Engineer: The target is the acyl-CoA thioester hydrolase YbgC from Burkholderiales.

Target sequence: MQAAAAGVFTFPMRVYWEDTDAGGVVFYANYLKFFERARTEWLRSLGIAQQKLREQTGGIFVVTSAQLEYLHPARLDDQLFVTASLKSAGRASLTIEQQALLVHSNSQAQEPTPLCTGSIRIGWVDGTTMRPARIPNHILEQLS

Starting minibinder: GIDVTLSIKPRGRLVLSVEPVDKENYADNEHRDNLPREVYVALWRELVRTGAREVRRRVEFPR

A model of the two together, with the target as the first chain:
């Protein structure tokens, strides 16, 4: 069950000083962190808490590739919606589409502005060997 | 380690790609979300300086 407001899981956040460089603009690679937080909360909303998952199954999801497209800068104090949605699922990996969207202060009628888009592949690995393994069936069921 | 690629796509879109060096072992990938700023800046400068469409750097992590 995704967030009801648009059918896409959405994680709200604000840009803090630690997220920016000296000019108050978000350092480009920090979108990886924003996306990671959103994915963590997305999985949690589906009943998948990664720490407990590792303890119970011995496996975890790890990012196996990430492609980010940088569209517009974000600045200190901007409020963002960071989205996550499942694009595809294989036996050992998932492809997650994500966006960081600028929320406008008078958000009554304005659509959020896309700042960064990402295509993130996460794979299931054995937590001991860190080698690829099949996603447990019950986890795949929770994603549907 | 990870391989970090910065490329310019058609219409000038800037794309960052992060992939494991060892495709059979993802141990180092857990650090990809903390890409050092210096790596990004070095790639950006090289891209601009050379006019290339793509530049790449291998990043190793301390343990």
């Amino acid at each position: 069950m995704q967030a009801a407001a648009a059918g896409v899981f959405t994680f709200p956040m604000r840009v803090y000083w630690e997220d920016t460089d000296a000019g108050g603009v978000v350092f480009y690679a920090n979108y990886l962190k924003f996306f990671e937080r959103a994915r963590t909360e997305w999985l949690r909303s589906l009943g998948i808490a990664q720490q407990k998952l590792r303890e119970q199954t011995g496996g975890i999801f790890v990012v196996t590739s990430a492609q980010l497209e940088y569209l517009h800068p974000a600045r200190l104090d901007d409020q963002l919606f960071v989205t996550a949605s499942l694009k595809s699922a294989g036996r050992a990996s998932l492809t997650i589409e994500q966006q960081a969207l600028l929320v406008h202060s008078n958000s009554q009628a304005q659509e959020p502005t896309p700042l960064c888009t990402g295509s993130i592949r996460i794979g299931w690995v054995d937590g001991t060997t860190m080698r690829p393994a099949r996603i447990p069936n019950h986890i795949l069921e929770q994603l549907s | 380690g990870i391989d970090v690629t910065l490329s310019i796509k058609p219409r000038g879109r800037l794309v960052l790609s992060v992939e494991p060096v060892d495709k059979e072992n993802y141990a180092d990938n857990e650090h990809r979300d903390n890409l050092p700023r210096e790596v990004y800046v070095a790639l950006w400068r090289e891209l601009v300086r050379t006019g290339a469409r793509e530049v790449r750097r291998r990043v190793e992590f301390p343990r």

Analyst: All structures and binding changes here are computed predictions, not laboratory measurements.

Engineer: The first round is R13V. Binder R13 lies against target E69 and forms a salt bridge with it. Does valine give better predicted affinity than the starting design has?

Analyst: No, poorer predicted affinity, so the start remains the current lead. The variant has no reliable modelled placement, but valine cannot pair with a carboxylate, which probably explains the loss.

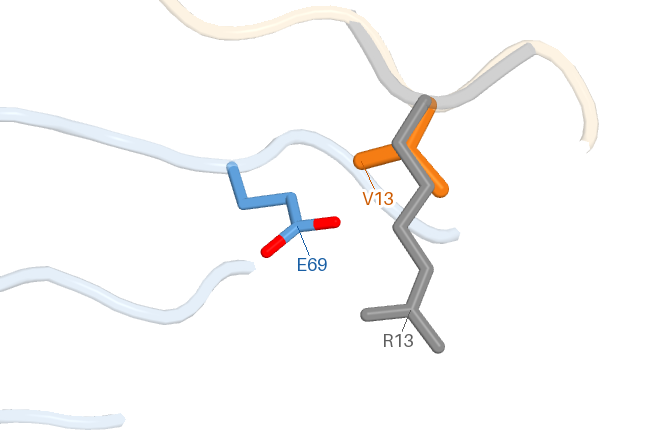
R13V beside target E69, overlaid on the earlier pose, with the old side chain gray, the new one orange and target residues blue. In every panel, a dashed line is a polar contact in that particular model; the text goes by what most predictions agree on, which may be fewer bonds.

Engineer: Y40, in the binder's helix, rests on target F27 and Y28. Does Y40A weaken or strengthen the modelled association?

Analyst: It weakens it in the prediction, and tyrosine stays. The new pose is uncertain; in this design, alanine may leave those aromatic rings less well covered.

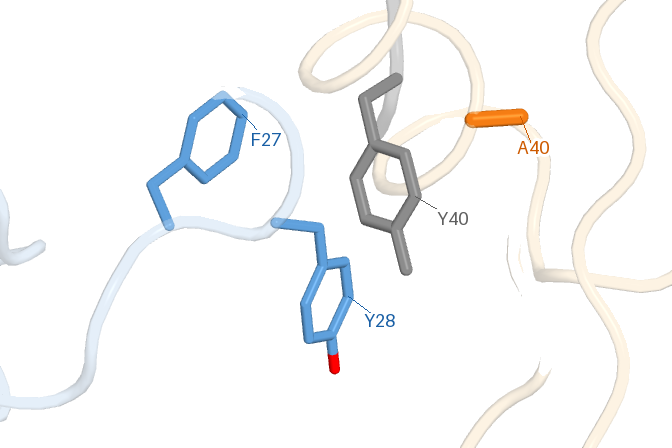
Y40A beside target F27 and Y28.

Engineer: In the binder's loop, D33 touches target E36 and L35 touches target A29. Assess whether D33E with L35D damages predicted binding.

Analyst: It does; predicted binding suffers, and no dependable pose emerges. Swapping a hydrophobic leucine for a charge could be costly, as could a longer acid near target E36, but the effects aren't separated.

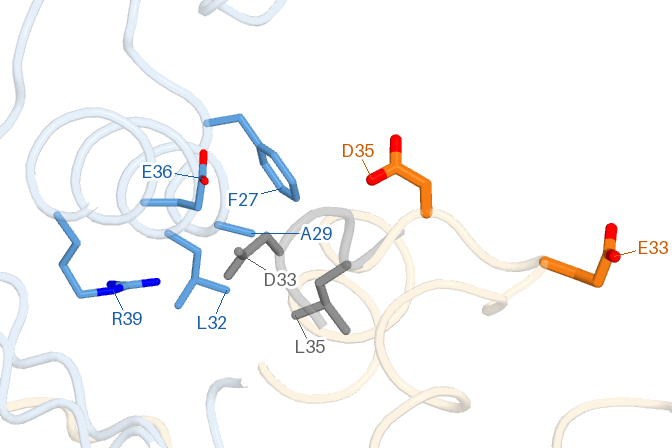
D33E and L35D overlaid on the earlier pose, with target A29, L32, E36 and R39.

Engineer: On the binder's second strand, E19 grazes target T64 and S65, and P20 grazes that same threonine. Do E19Y and P20R improve predicted affinity?

Analyst: No, predicted affinity is poorer, and both are dropped. With such marginal old contacts and no trustworthy new pose, the interface doesn't explain why.

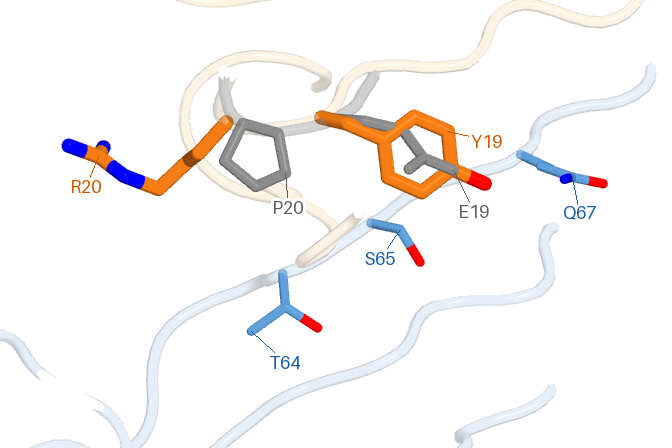
E19Y and P20R overlaid on the earlier pose, near target T64, S65 and Q67.

Engineer: Next are D33W and V41Y. Binder D33 touches target E36, while V41, in the binder's helix, has no consistent partner. Is the modelled association weaker or stronger?

Analyst: It is predicted to be stronger, and this becomes the current lead. W33 lies against target V63 and A66, while Y41 meets target F27 and hydrogen-bonds to target D21. Binder P20 also settles onto target T64. The larger rings plausibly bury more surface, though neither can be credited alone.

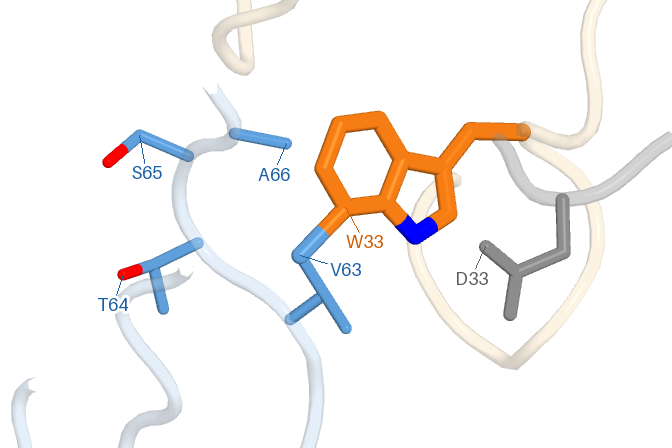
D33W near target V63 and A66, with the old binder overlaid on the new pose.

Engineer: Binder V15 contacts target Q67 and E69, and W33 covers target V63 and A66. Assess whether V15G with W33N damages predicted binding.

Analyst: It does; predicted binding suffers badly, with no reliable placement. Both substitutions remove nonpolar surface, and glycine may also loosen the strand that pairs with the target.

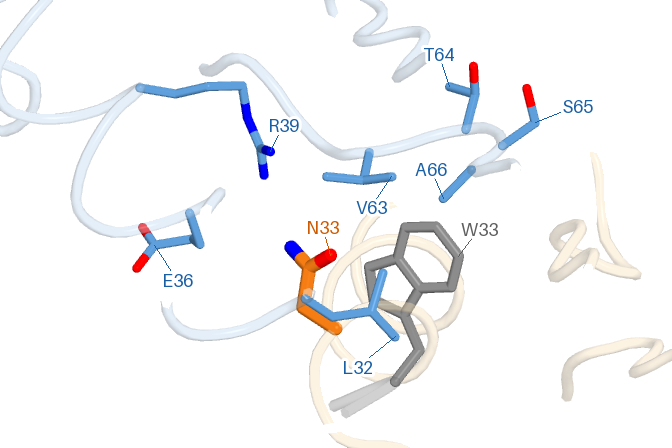
W33N overlaid on the earlier pose, with target L32, E36, V63 and A66.

Engineer: Binder L16 pairs its backbone with target L68 and touches target Y70. R37, in the binder's helix, leans on target F27. Do L16V and R37F give better predicted affinity than the current lead has?

Analyst: No, far poorer predicted affinity, and the pose is unresolved. Valine may be too short, or phenylalanine may fit less well than flexible arginine.

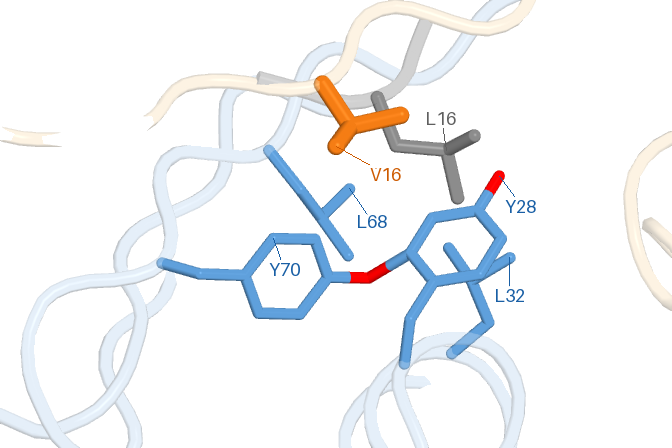
L16V among target Y28, L32, L68 and Y70.

Engineer: Does L16D alone, at that same site beside target L68 and Y70, weaken or strengthen the modelled association?

Analyst: It greatly weakens the modelled association. There is no credible pose to inspect, but a charge is probably costly at this hydrophobic spot, and aspartate is a poor strand former.

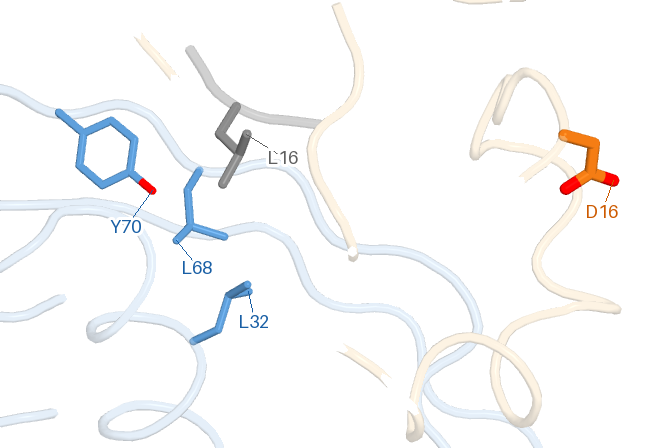
L16D overlaid on the earlier pose, near target L32, L68 and Y70.

Engineer: Binder loop residue E24 forms a salt bridge with target R131, and R37 contacts target F27. Assess whether E24D with R37F damages predicted binding.

Analyst: It does, severely, and the predicted placement is uncertain. A shorter acid might miss target R131. R37F also appears in another large loss, which makes it suspect without isolating it.

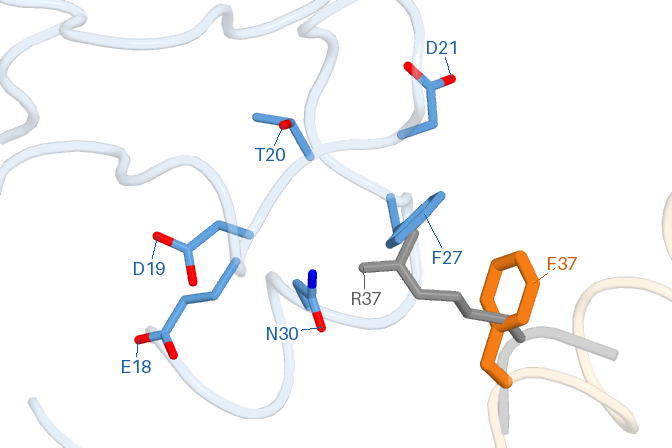
R37F near target D21, F27 and N30.

Engineer: L16N and R37L alter the binder residues against target Y70 and F27, respectively. Is predicted affinity better?

Analyst: No, it is predicted to be far poorer, so L16 and R37 stay. No pose is dependable. Polar asparagine may suit the strand site badly, and leucine lacks arginine's reach and charge; either could matter.

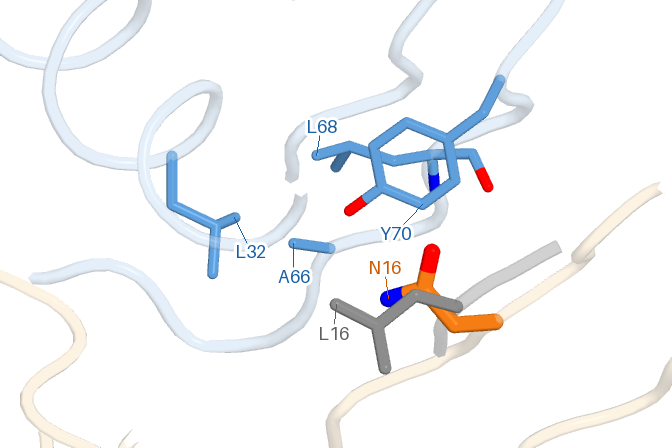
L16N overlaid on the earlier pose, with target L32, A66, L68 and Y70.

Engineer: Binder loop residue R32 has no persistent target contact in the current lead. Does R32I weaken or strengthen the modelled association?

Analyst: It greatly strengthens it in the prediction and is carried forward. I32 nestles against target V63 and T64. Elsewhere, binder N25 hydrogen-bonds to the backbone of target T129, and target K33 gains a contact with binder W33 and a hydrogen bond from binder N34. A compact hydrophobic side chain probably anchors the loop and helps position its neighbours.

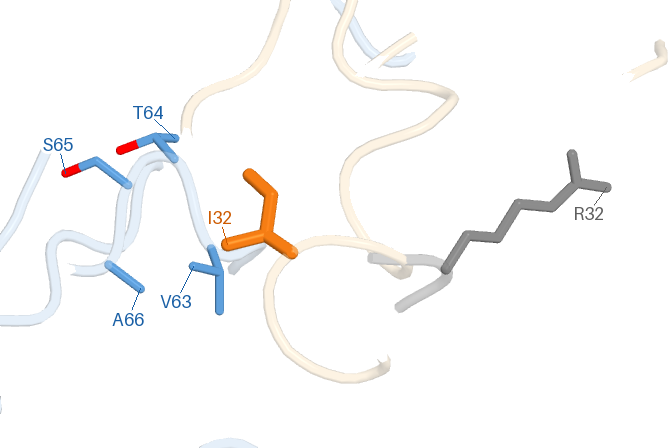
R32I near target V63 and T64, with the old binder overlaid on the new pose.

Engineer: Binder L14 touches target Y28 and Y70, pairing backbones with the latter. Binder Y41 meets target F27 and hydrogen-bonds to target D21. Assess whether L14I with Y41M damages predicted binding.

Analyst: It does; predicted binding suffers. I14 keeps target Y70 but loses Y28, and M41 keeps target F27 but loses the hydrogen bond. Binder I32 gains target S65, while binder N25 and W33 lose their newly acquired contacts. Isoleucine's different branching or the missing hydroxyl could be responsible.

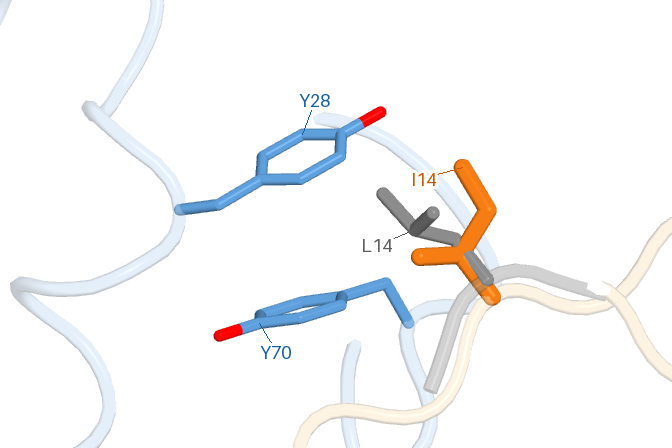
L14I beside target Y28 and Y70.

Engineer: Now N25F and Y26P. Binder N25 bonds to the backbone of target T129. Binder Y26 sits among target V62, T64, V125 and P132, with a backbone hydrogen bond to target M130. Is predicted affinity better?

Analyst: No, predicted affinity is much poorer. F25 touches target R131 instead of bonding to T129, and P26 loses target P132 and the M130 bond. Binder E24 loses a backbone hydrogen bond to target R131, and I32 leaves target T64. Proline lacks both an aromatic ring and a backbone NH, a plausible cause, though N25F may contribute.

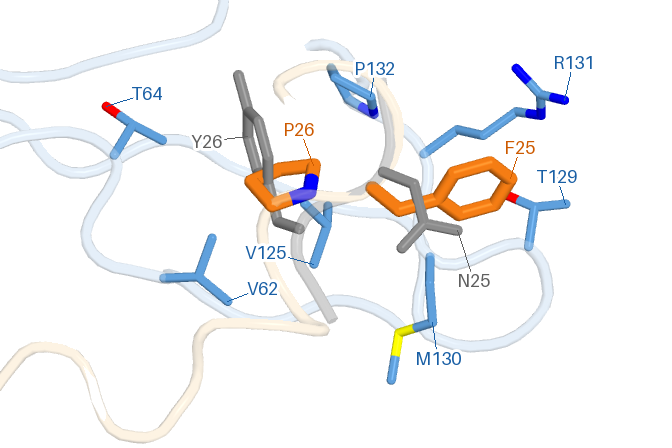
Y26P and N25F with target V62, V125, T129, M130, R131 and P132.

Engineer: Binder L16 adjoins target L68 and Y70, and L35 touches target A29. Does L16F with L35N weaken or strengthen the modelled association?

Analyst: It weakens the modelled association. F16 preserves leucine's contacts, but N35 has no stable partner. The loop seems to shift: binder A27, N29 and P36 gain contacts, yet N29 leaves target V62 and I32 leaves target V63 and T64. Losing that anchor may explain the result, whichever substitution causes it.

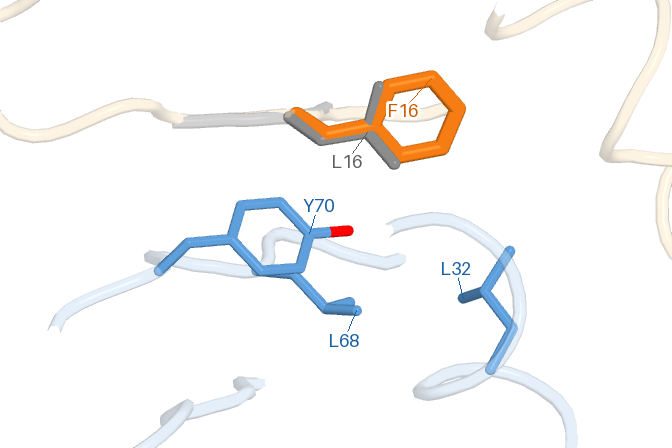
L16F near target L32, L68 and Y70.

Engineer: Assess whether L14W, replacing the binder leucine against target Y28 and Y70, damages predicted binding.

Analyst: It does; predicted binding declines, and leucine stays. W14 keeps the backbone bond to target Y70 but loses the packing against both rings, and binder W33 loses target K33. Since the isoleucine variant also lost a ring contact, shape seems to matter beyond hydrophobicity.

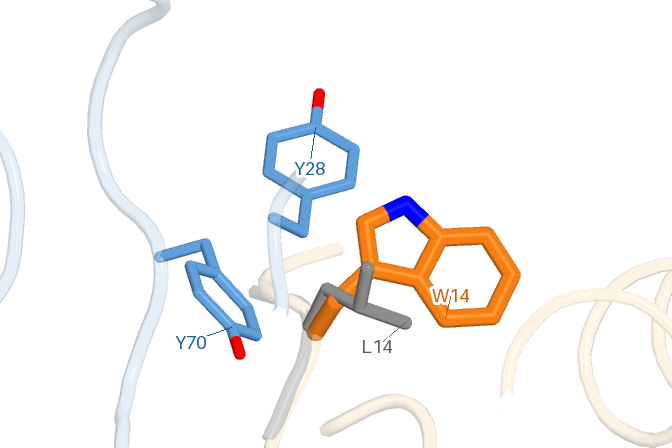
L14W beside target Y28 and Y70.

Engineer: Binder W33 now contacts target L32, K33, E36 and V63, and Y40 rests on target F27 and Y28. Do W33D and Y40A give better predicted affinity than the current lead has?

Analyst: Yes, far better predicted affinity, and both are kept. The restored D33 touches target E36 and forms a salt bridge with target R39. A40 still meets both rings, and its backbone hydrogen-bonds to target Y28. Binder L6 and L16 also reach that tyrosine, and L16 gains target L32, although L35 loses target A29 and Y41 its bond to target D21.

Alanine may let the binder close around target Y28. Yet Y40A alone fared worse in the starting design, so any benefit apparently depends on the surrounding sequence.

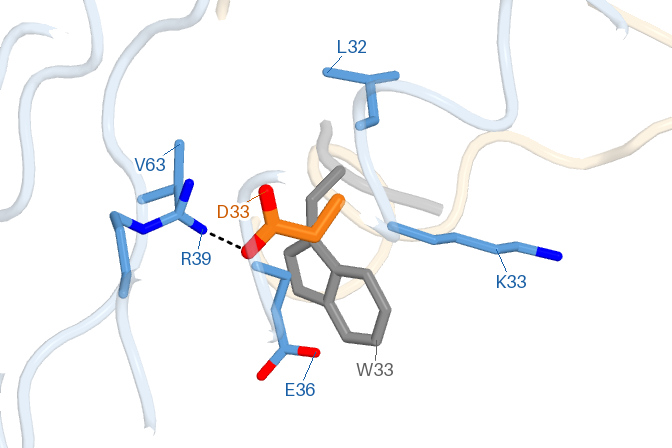
W33D among target L32, K33, E36, R39 and V63.

Engineer: Binder A40 sits against target F27 and Y28, and L43 just brushes that tyrosine. Does A40E with L43E weaken or strengthen the modelled association?

Analyst: It sharply weakens it in the prediction. E40 touches target F27 and A29, while E43 has no lasting contact. Target Y28 gains binder W44 but loses binder positions 6, 16 and 40. The added charges probably disrupt the nonpolar cluster around that ring.

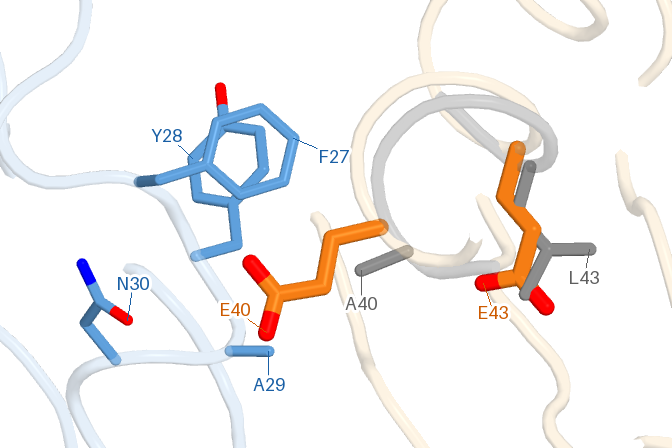
A40E and L43E near target F27, Y28, A29 and N30.

Engineer: K9, on the binder's first strand, forms a salt bridge with target E69. Binder N29 touches target V62 and bonds to the backbone of target V63. Assess whether K9N with N29A damages predicted binding.

Analyst: It doesn't; predicted binding improves, and this becomes the current lead. N9 hydrogen-bonds to target E69, and A29 keeps target V62 without the bond to V63. These contacts don't readily explain the gain.

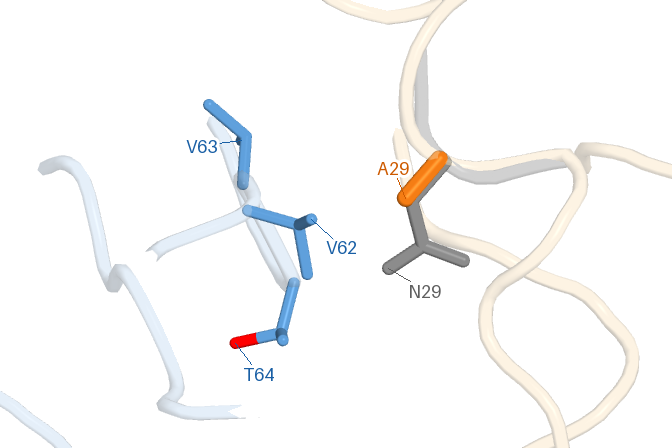
N29A beside target V62, V63 and T64.

Engineer: Binder L35 now lies against target L32. Does L35M give better predicted affinity?

Analyst: No, about equal predicted affinity, so leucine stays. Methionine touches the same residue, suggesting that either hydrophobic side chain serves.

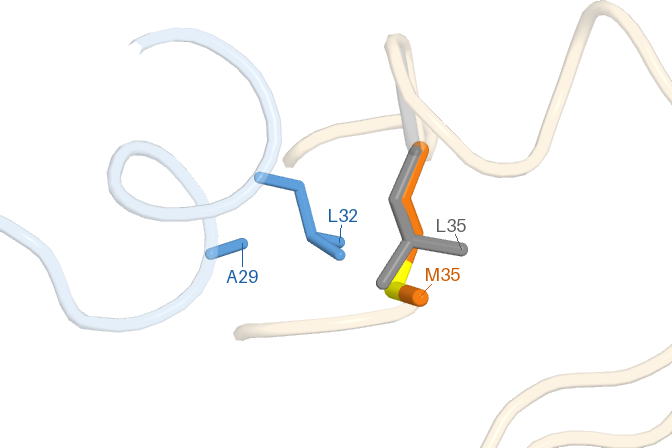
L35M near target A29 and L32.

Engineer: Which design is best overall?

Analyst: The one carrying K9N, N29A, R32I, Y40A and V41Y, with position 33 back at aspartate. It is predicted to bind far better than the start, with a confidently modelled interface.

Final sequence: GIDVTLSINPRGRLVLSVEPVDKENYADAEHIDNLPREVAYALWRELVRTGAREVRRRVEFPR

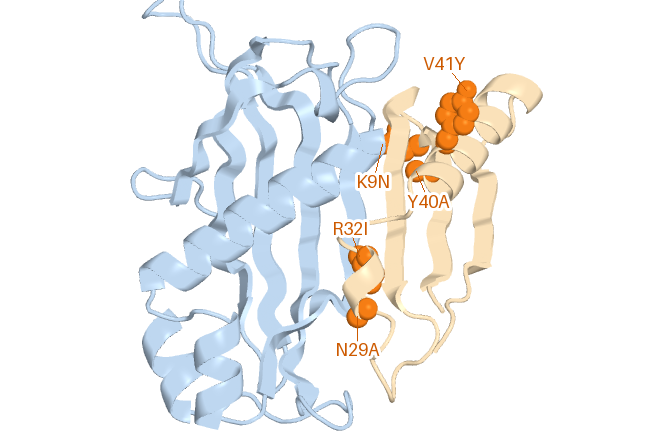
The final complex, with the target pale blue, the binder pale orange and side chains that differ from the start as orange spheres.

Engineer: What does this target want from a binder?

Analyst: The predictions favor a binder strand whose L14, L16 and V18 pair backbones with target Y70, L68 and A66, with R13 opposite target E69. Leucine fits best among the residues tried at 14 and 16, and both join binder L6, A40 and W44 around target Y28. Binder R37 and Y41 cover target F27.

In the binder's loop, they favor Y26 against target V62, V125 and P132, isoleucine at 32 against target V63, and leucine or methionine at 35. Binder D33, facing target R39, does well together with A40 once I32 and Y41 are present.

They disfavor valine at binder position 13, tryptophan at 14 and aspartate at 16. Paired substitutions also caution, less directly, against glycine at 15, proline at 26, polar residues at 35, hydrophobic replacements at 37, and acids at 40 and 43.